User: The target is an NTF2 fold domain-containing protein from Anaerolineaceae.

Target sequence: MEKHIYDQICSQIHKKYPAVKNSKPEIKAQPNGDYLLIFGASQKTANGHSLSTILRVTADENGKIKKVSSSR

Starting binder: QPLEGLFSEEALYNILSMHIAMAMEDNPDDAEFFKNDKASDRALVERALELVEKYQGYELAEILRGYSTRLLARIIRRYLAQIKKDEEEAANQ

Here is the predicted structure of the unmutated complex.
């Protein structure tokens, strides 16, 4: 993935999803030329409980976001 | 109230915005609902909590129901105002 495309995707995702703003995604190439980016985050309560979230972002080679889903 | 100390306002912002953003991406009806700026505080919060329940489950949604409607609505409107501002800045580039 070209760096300016990576930066464009990350900027879009960090703005829309503040919870992952400090996350650097794992990148997996897809068979059709798309990319899967996996962002992670956690939030902690005052009682020490935590909520973990994973965002799965599919983008094309030009950096257009095609799909966003969460696996919890 | 006992539950209002569980999450900081920043944590509430991150939790609520996450689920609203996912819903707006997944469903055109949710995108229209959140962007048209016509919803009452109660309607806005009710939909957001339904989304939290859908994506994360009943327990987290019930914890969030312990917060005042006014607080949750203010946080949601802050997020929606910020993404509108970000989209306008992007359109000017």
């Amino acid at each position: 993935m070209e760096k300016h495309i990576y930066d464009q995707i990350c900027s879009q995702i960090h703005k829309k999803y503040p919870a992952v703003k400090n996350s650097k995604p794992e990148i997996k190439a897809q068979p059709n030329g798309d990319y899967l980016l996996i962002f992670g985050a956690s939030q902690k309560t005052a009682n020490g409980h935590s909520l973990s979230t994973i965002l799965r972002v599919t983008a094309d080679e030009n950096g257009k976001i095609k799909k966003v889903s969460s696996s919890r | 109230q006992p539950l209002e100390g569980l999450f900081s306002e920043e944590a509430l912002y991150n939790i609520l915005s996450m689920h609203i953003a996912m819903a707006m991406e997944d469903n055109p009806d949710d995108a229209e609902f959140f962007k048209n700026d016509k919803a009452s505080d109660r309607a806005l919060v009710e939909r957001a909590l339904e989304l939290v329940e859908k994506y994360q489950g009943y327990e987290l949604a019930e914890i969030l129901r312990g917060y005042s409607t006014r607080l949750l609505a203010r946080i949601i409107r802050r997020y929606l105002a910020q993404i509108k501002k970000d989209e306008e800045e992007a359109a000017n580039q």

Reply: All structures and binding effects here are a model's predictions, not measurements.

User: The first round is Asp26Asn, in the binder's helix 1, where Asp26 grazes target Val68. What's the likely effect?

Reply: Likely a gain in binding, so it is kept. Asn26 hydrogen-bonds to Val68's backbone, probably because an amide can donate a hydrogen bond where a carboxylate cannot.

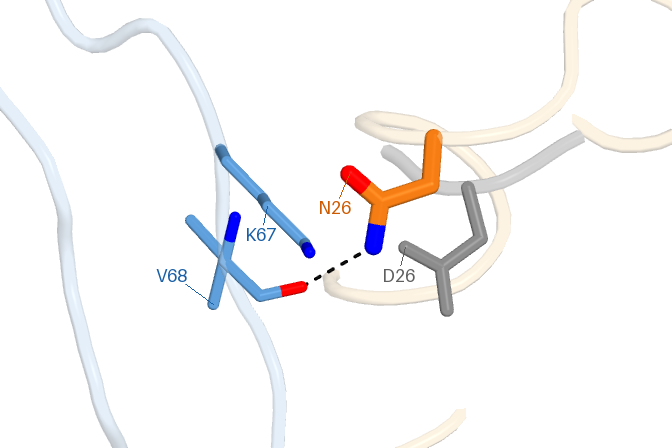
Asp26Asn beside target Lys67 and Val68, with the old side chain gray, the new one orange and the target blue. In every panel, a dashed line is a polar contact in that particular model; only those that persist from model to model count as bonds in the text.

User: Next is Leu6Met + Asn14Ser + Asp86Glu. Loop residue Leu6 contacts target Thr45 and Ala46, Asn14 meets Ala19 and hydrogen-bonds to Gln43, and Asp86 brushes Lys15. Which way does affinity shift?

Reply: Downward; it likely drops sharply, so these are discarded. Met6 loses Thr45 and the shorter Ser14 loses Gln43. Either could matter.

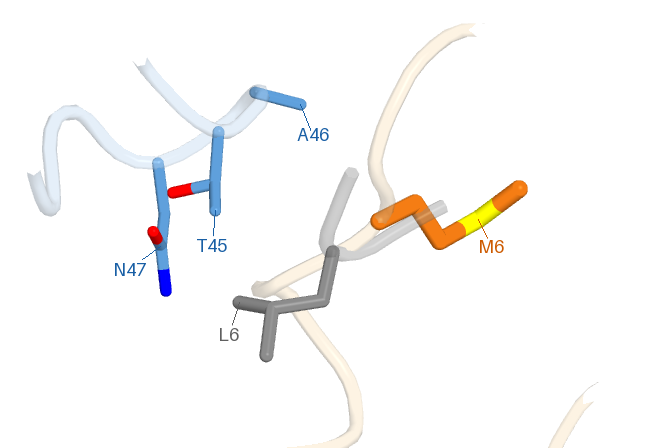
Leu6Met beside target Thr45, Ala46 and Asn47.

User: Ile83, in helix 5, rests against target Lys16. Is binding better after Ile83Lys, or not?

Reply: Not. It's predicted to be far worse, with no reliable bound arrangement, and Ile83 stays. A positive charge near target Lys15 and Lys16 is plausibly repelled.

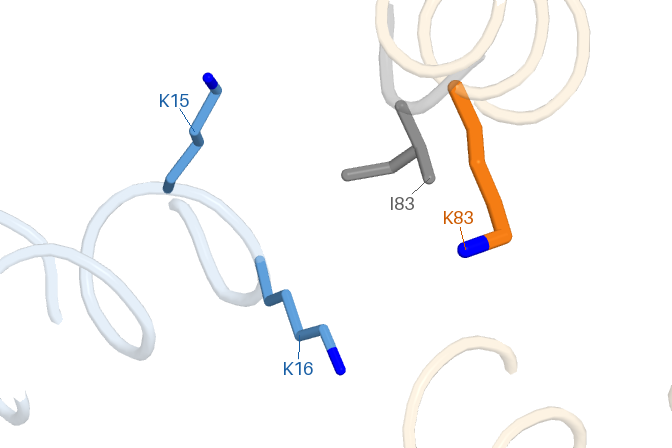
Ile83Lys beside target Lys15 and Lys16.

User: Ala23, in helix 1, has no lasting target contact. What's the effect of Ala23Gly?

Reply: Positive, by prediction, and it carries forward. Gly23 makes no lasting contact either, so the gain is unexplained.

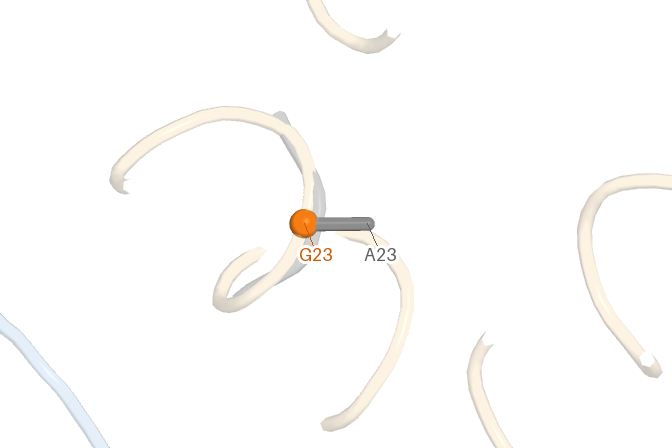
Ala23Gly, with no target residue close enough to draw.

User: Now Glu10Ile + Asn14Glu + Met22His, all in helix 1. Glu10 grazes target Gln43, Asn14 bonds to it, and Met22 lies against Tyr17, Leu55 and Val68 through Ser70. Does this variant bind more tightly than the best design so far?

Reply: No, much less tightly in the model, which cannot place it confidently. It is rejected. Polar histidine may suit that largely hydrophobic patch poorly, but the three effects can't be separated.

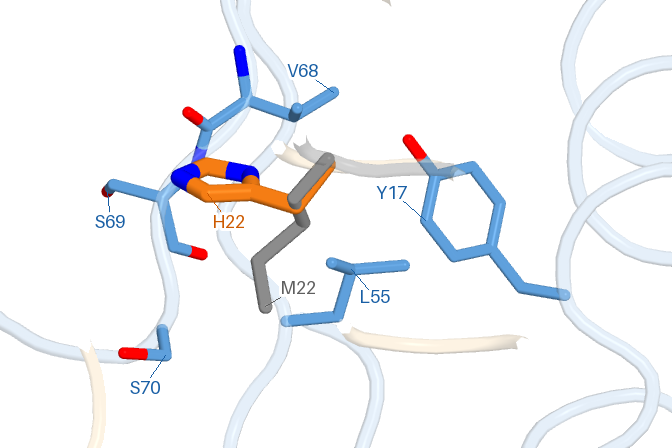
Met22His, laid onto the earlier design's pose, beside target Tyr17, Leu55, Val68, Ser69 and Ser70.

User: Loop residue Gly5 just reaches target Ala46. What's the likely effect of Gly5Leu?

Reply: Likely a loss, so Gly5 stays. Leucine adds no real contact, and binder Ile15 leaves target Gln43. The loop may need glycine's flexibility.

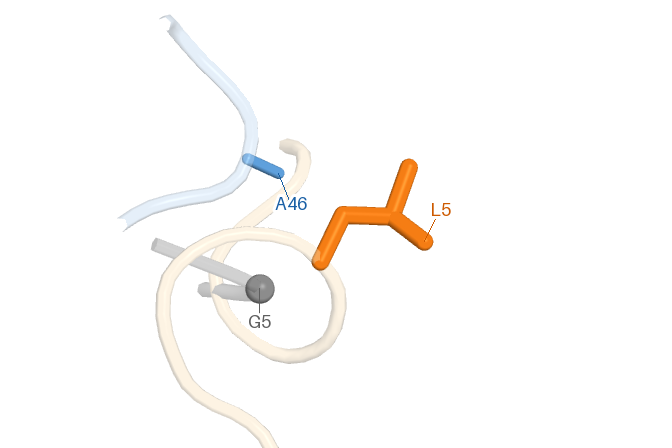
Gly5Leu beside target Ala46.

User: Consider Glu10Leu + Asn14Trp + Tyr55Leu. Glu10 and Asn14 meet target Gln43 as before, and Tyr55, in helix 3, has a backbone-mediated hydrogen bond with Ser70. Which way does affinity move?

Reply: Steeply downward, the model suggests, and the set is dropped. Neither leucine holds a contact, and Trp14 touches Ala19 and Gln43 without the hydrogen bond. Lost polar contacts may be responsible.

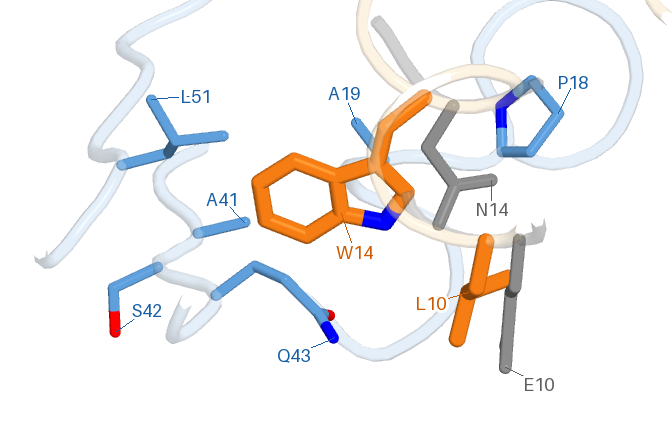
Asn14Trp and Glu10Leu near target Pro18, Ala19, Ala41, Ser42, Gln43 and Leu51.

User: Gln56, in helix 3, skims target Leu51, Ser52, Thr53 and Ser70. Is binding better after Gln56Ile?

Reply: No, it's predicted to be worse and isn't kept. Ile56 only grazes Ser70, apparently finding little to pack against in this design.

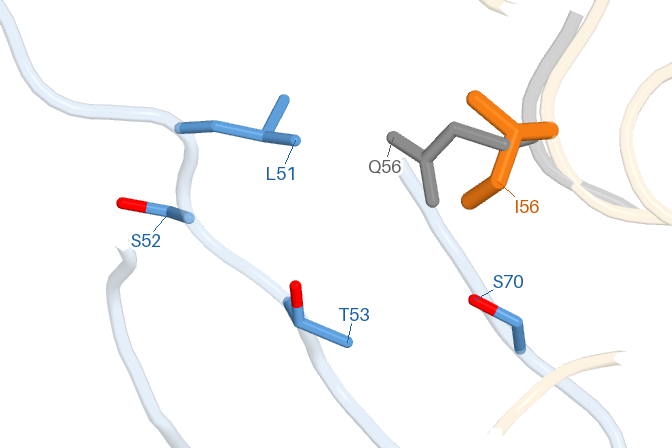
Gln56Ile beside target Leu51, Ser52, Thr53 and Ser70.

User: Gln82, in helix 5, has no stable target contact. What does Gln82Arg do?

Reply: Negative, as modelled, so Gln82 remains. Arg82 hydrogen-bonds to target Lys15's backbone, but binder Met22 loses its bond to Tyr17. Positive charge near the target's lysines may again be costly.

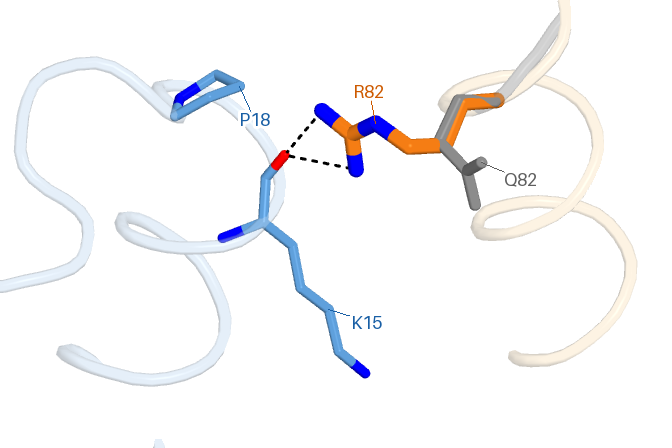
Gln82Arg beside target Lys15 and Pro18.

User: Then comes Glu25Gln + Gln56Ile + Leu60Ile. Glu25, in helix 1, forms a salt bridge with target Lys16 and touches Ile65 and Val68. Gln56 makes its light contacts, and Leu60, in helix 4, meets Leu51. Does this bind more tightly than the best design so far?

Reply: Yes, more tightly by prediction, and all three are kept. Gln25 trades the salt bridge for a hydrogen bond to Ile65's backbone. Ile56 now lies along Ser70, Ser71 and Arg72, and Ile60 adds Arg72. Since Gln56Ile alone lost ground, its companions seem to matter, though neither is isolated.

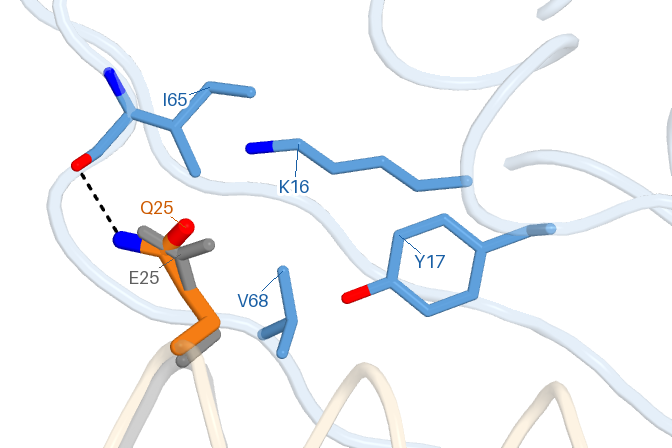
Glu25Gln beside target Lys16, Tyr17, Ile65 and Val68.

User: What's the likely effect of His19Gln + Ala21Pro + Ile60Leu? In helix 1, His19 hydrogen-bonds to target Ser70 and Ala21 sits on Tyr17, while Ile60 touches Leu51 and Arg72.

Reply: Likely a large loss, so none is adopted. Gln19 loses Ser70 and Leu60 loses Arg72. Pro21 keeps Tyr17 but could strain the helix.

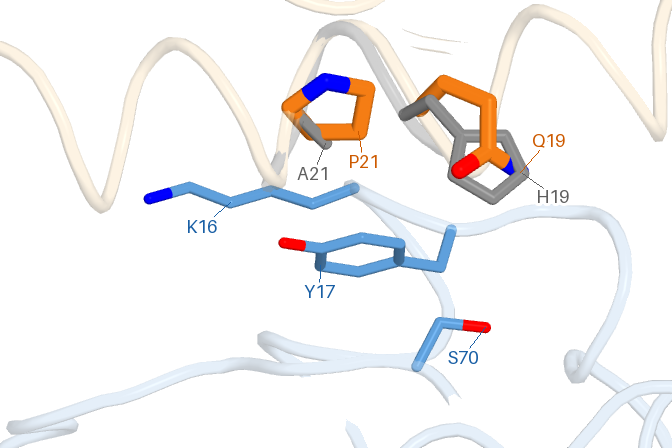
Ala21Pro and His19Gln near target Lys16, Tyr17 and Ser70.

User: Tyr55 now leans on target Ser69. Predict which way Tyr55Asn shifts affinity.

Reply: Upward; affinity likely rises, and Asn55 is kept. It only brushes Ser70 and Ser71, but binder Met22 regains its Tyr17 bond and Leu6 reaches Asn47. Other contacts vanish, so the benefit may be an indirect resettling.

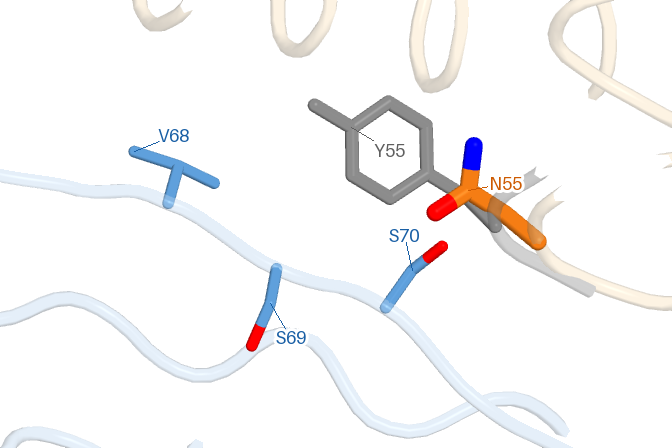
Tyr55Asn beside target Val68, Ser69 and Ser70.

User: Asn14 still touches target Ala19 and bonds to Gln43. Is binding better after Asn14Trp alone?

Reply: No, far worse in the prediction, so Asn14 stays. Tryptophan adds Ala41 but loses the Gln43 hydrogen bond, and binder His19 loses Ser70. The bulky ring probably nudges helix 1 out of place.

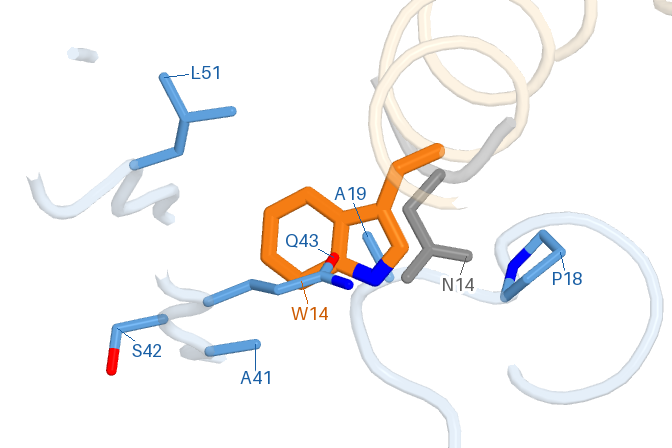
Asn14Trp near target Pro18, Ala19, Ala41, Ser42, Gln43 and Leu51.

User: Gln25 bonds to target Ile65's backbone and touches Val68. What's the effect of Gln25Arg?

Reply: Negative, and strongly so as computed; Gln25 is retained. Arg25 keeps those contacts, but the binder's His19 bond to Ser70 disappears. Unlike glutamate or glutamine, arginine may be repelled by target Lys16, Lys66 and Lys67.

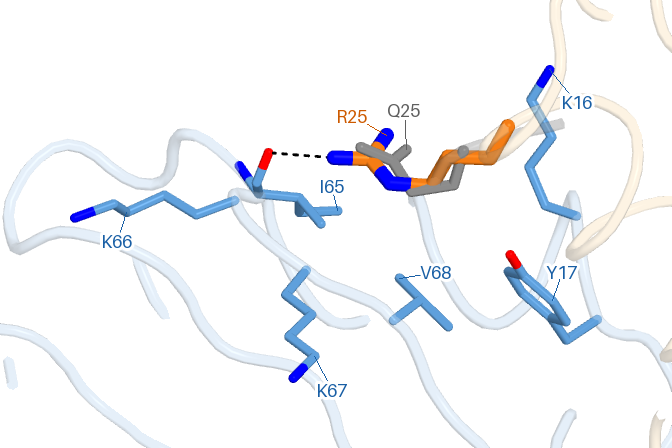
Gln25Arg beside target Lys16, Tyr17, Ile65, Lys66, Lys67 and Val68.

User: Ile56 rests on target Ser71 and Arg72. Does Ile56Glu bind more tightly than the best design so far?

Reply: No, it's expected to bind less tightly, and is set aside. Glu56 forms a salt bridge with Arg72, which seemingly can't repay the lost packing and the lost bond from binder His19 to Ser70.

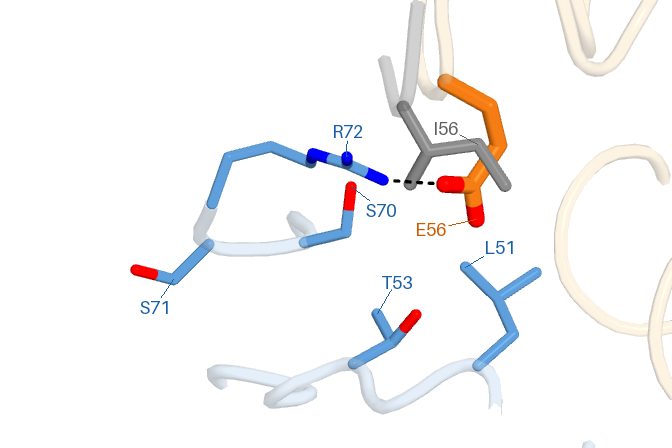
Ile56Glu beside target Leu51, Thr53, Ser70, Ser71 and Arg72.

User: What's the likely effect of His19Asn + Asn26Glu + Ile56Arg? These residues engage target Ser70, Val68's backbone, and Ser71 with Arg72, respectively.

Reply: Likely a large loss, so the set is dropped. Arg56 moves to Leu51 and hydrogen-bonds to Ser52 and Thr53, but Asn19 and Glu26 hold nothing. Their two missing bonds plausibly outweigh the new ones.

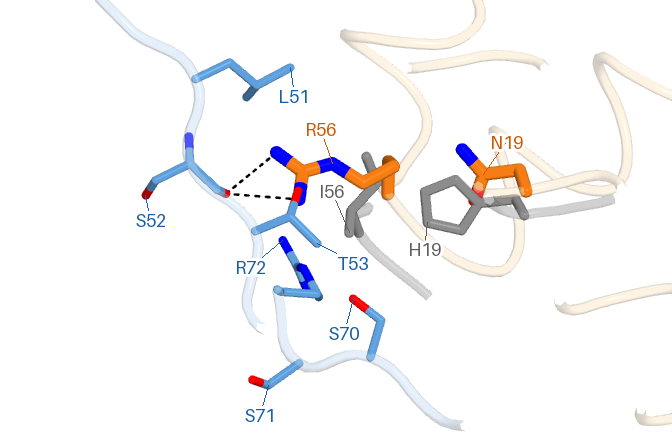
Ile56Arg and His19Asn near target Leu51, Ser52, Thr53, Ser70, Ser71 and Arg72.

User: Which design is best overall, and what does this target want?

Reply: The best carries Ala23Gly + Glu25Gln + Asp26Asn + Tyr55Asn + Gln56Ile + Leu60Ile. It is predicted to bind far better than the start, with a confidently modelled interface.

Final binder: QPLEGLFSEEALYNILSMHIAMGMQNNPDDAEFFKNDKASDRALVERALELVEKNIGYEIAEILRGYSTRLLARIIRRYLAQIKKDEEEAANQ

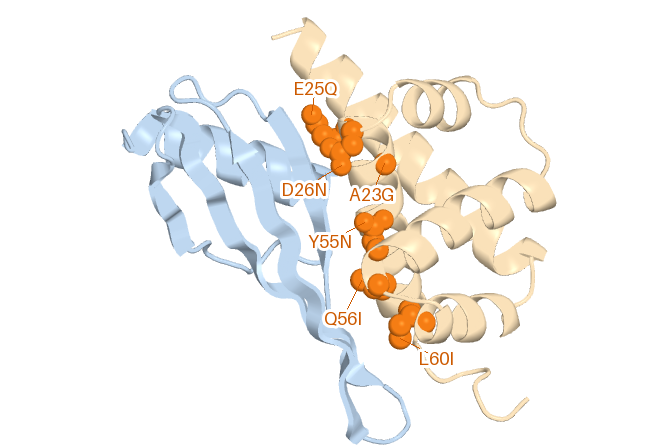
The final complex, with the target pale blue, the binder pale orange and the changed side chains as orange spheres.

The predictions favor an interface carried by binder helix 1, with neutral hydrogen-bonding side chains: Asn14 to target Gln43, His19 to Ser70, and Gln25 and Asn26 to the backbones of Ile65 and Val68. Hydrophobic residues fill in between, with binder Ile15 on Leu51, Met18 and Ala21 on Tyr17, and Met22 along Val68 through Ser70.

At the edges, the binder's Leu6 and Phe7 cover target Thr45, while Ile56 and Ile60 rest on Arg72, which pairs with binder Glu59. Glycine is favored at binder positions 5 and 23, and asparagine over tyrosine at 55.

The predictions disfavor positive charge at binder positions 25, 82 and 83, near the target's lysines, as well as bulk at 14 and a charged replacement for Ile56. A new salt bridge or hydrogen bond is not enough when existing contacts are lost with it.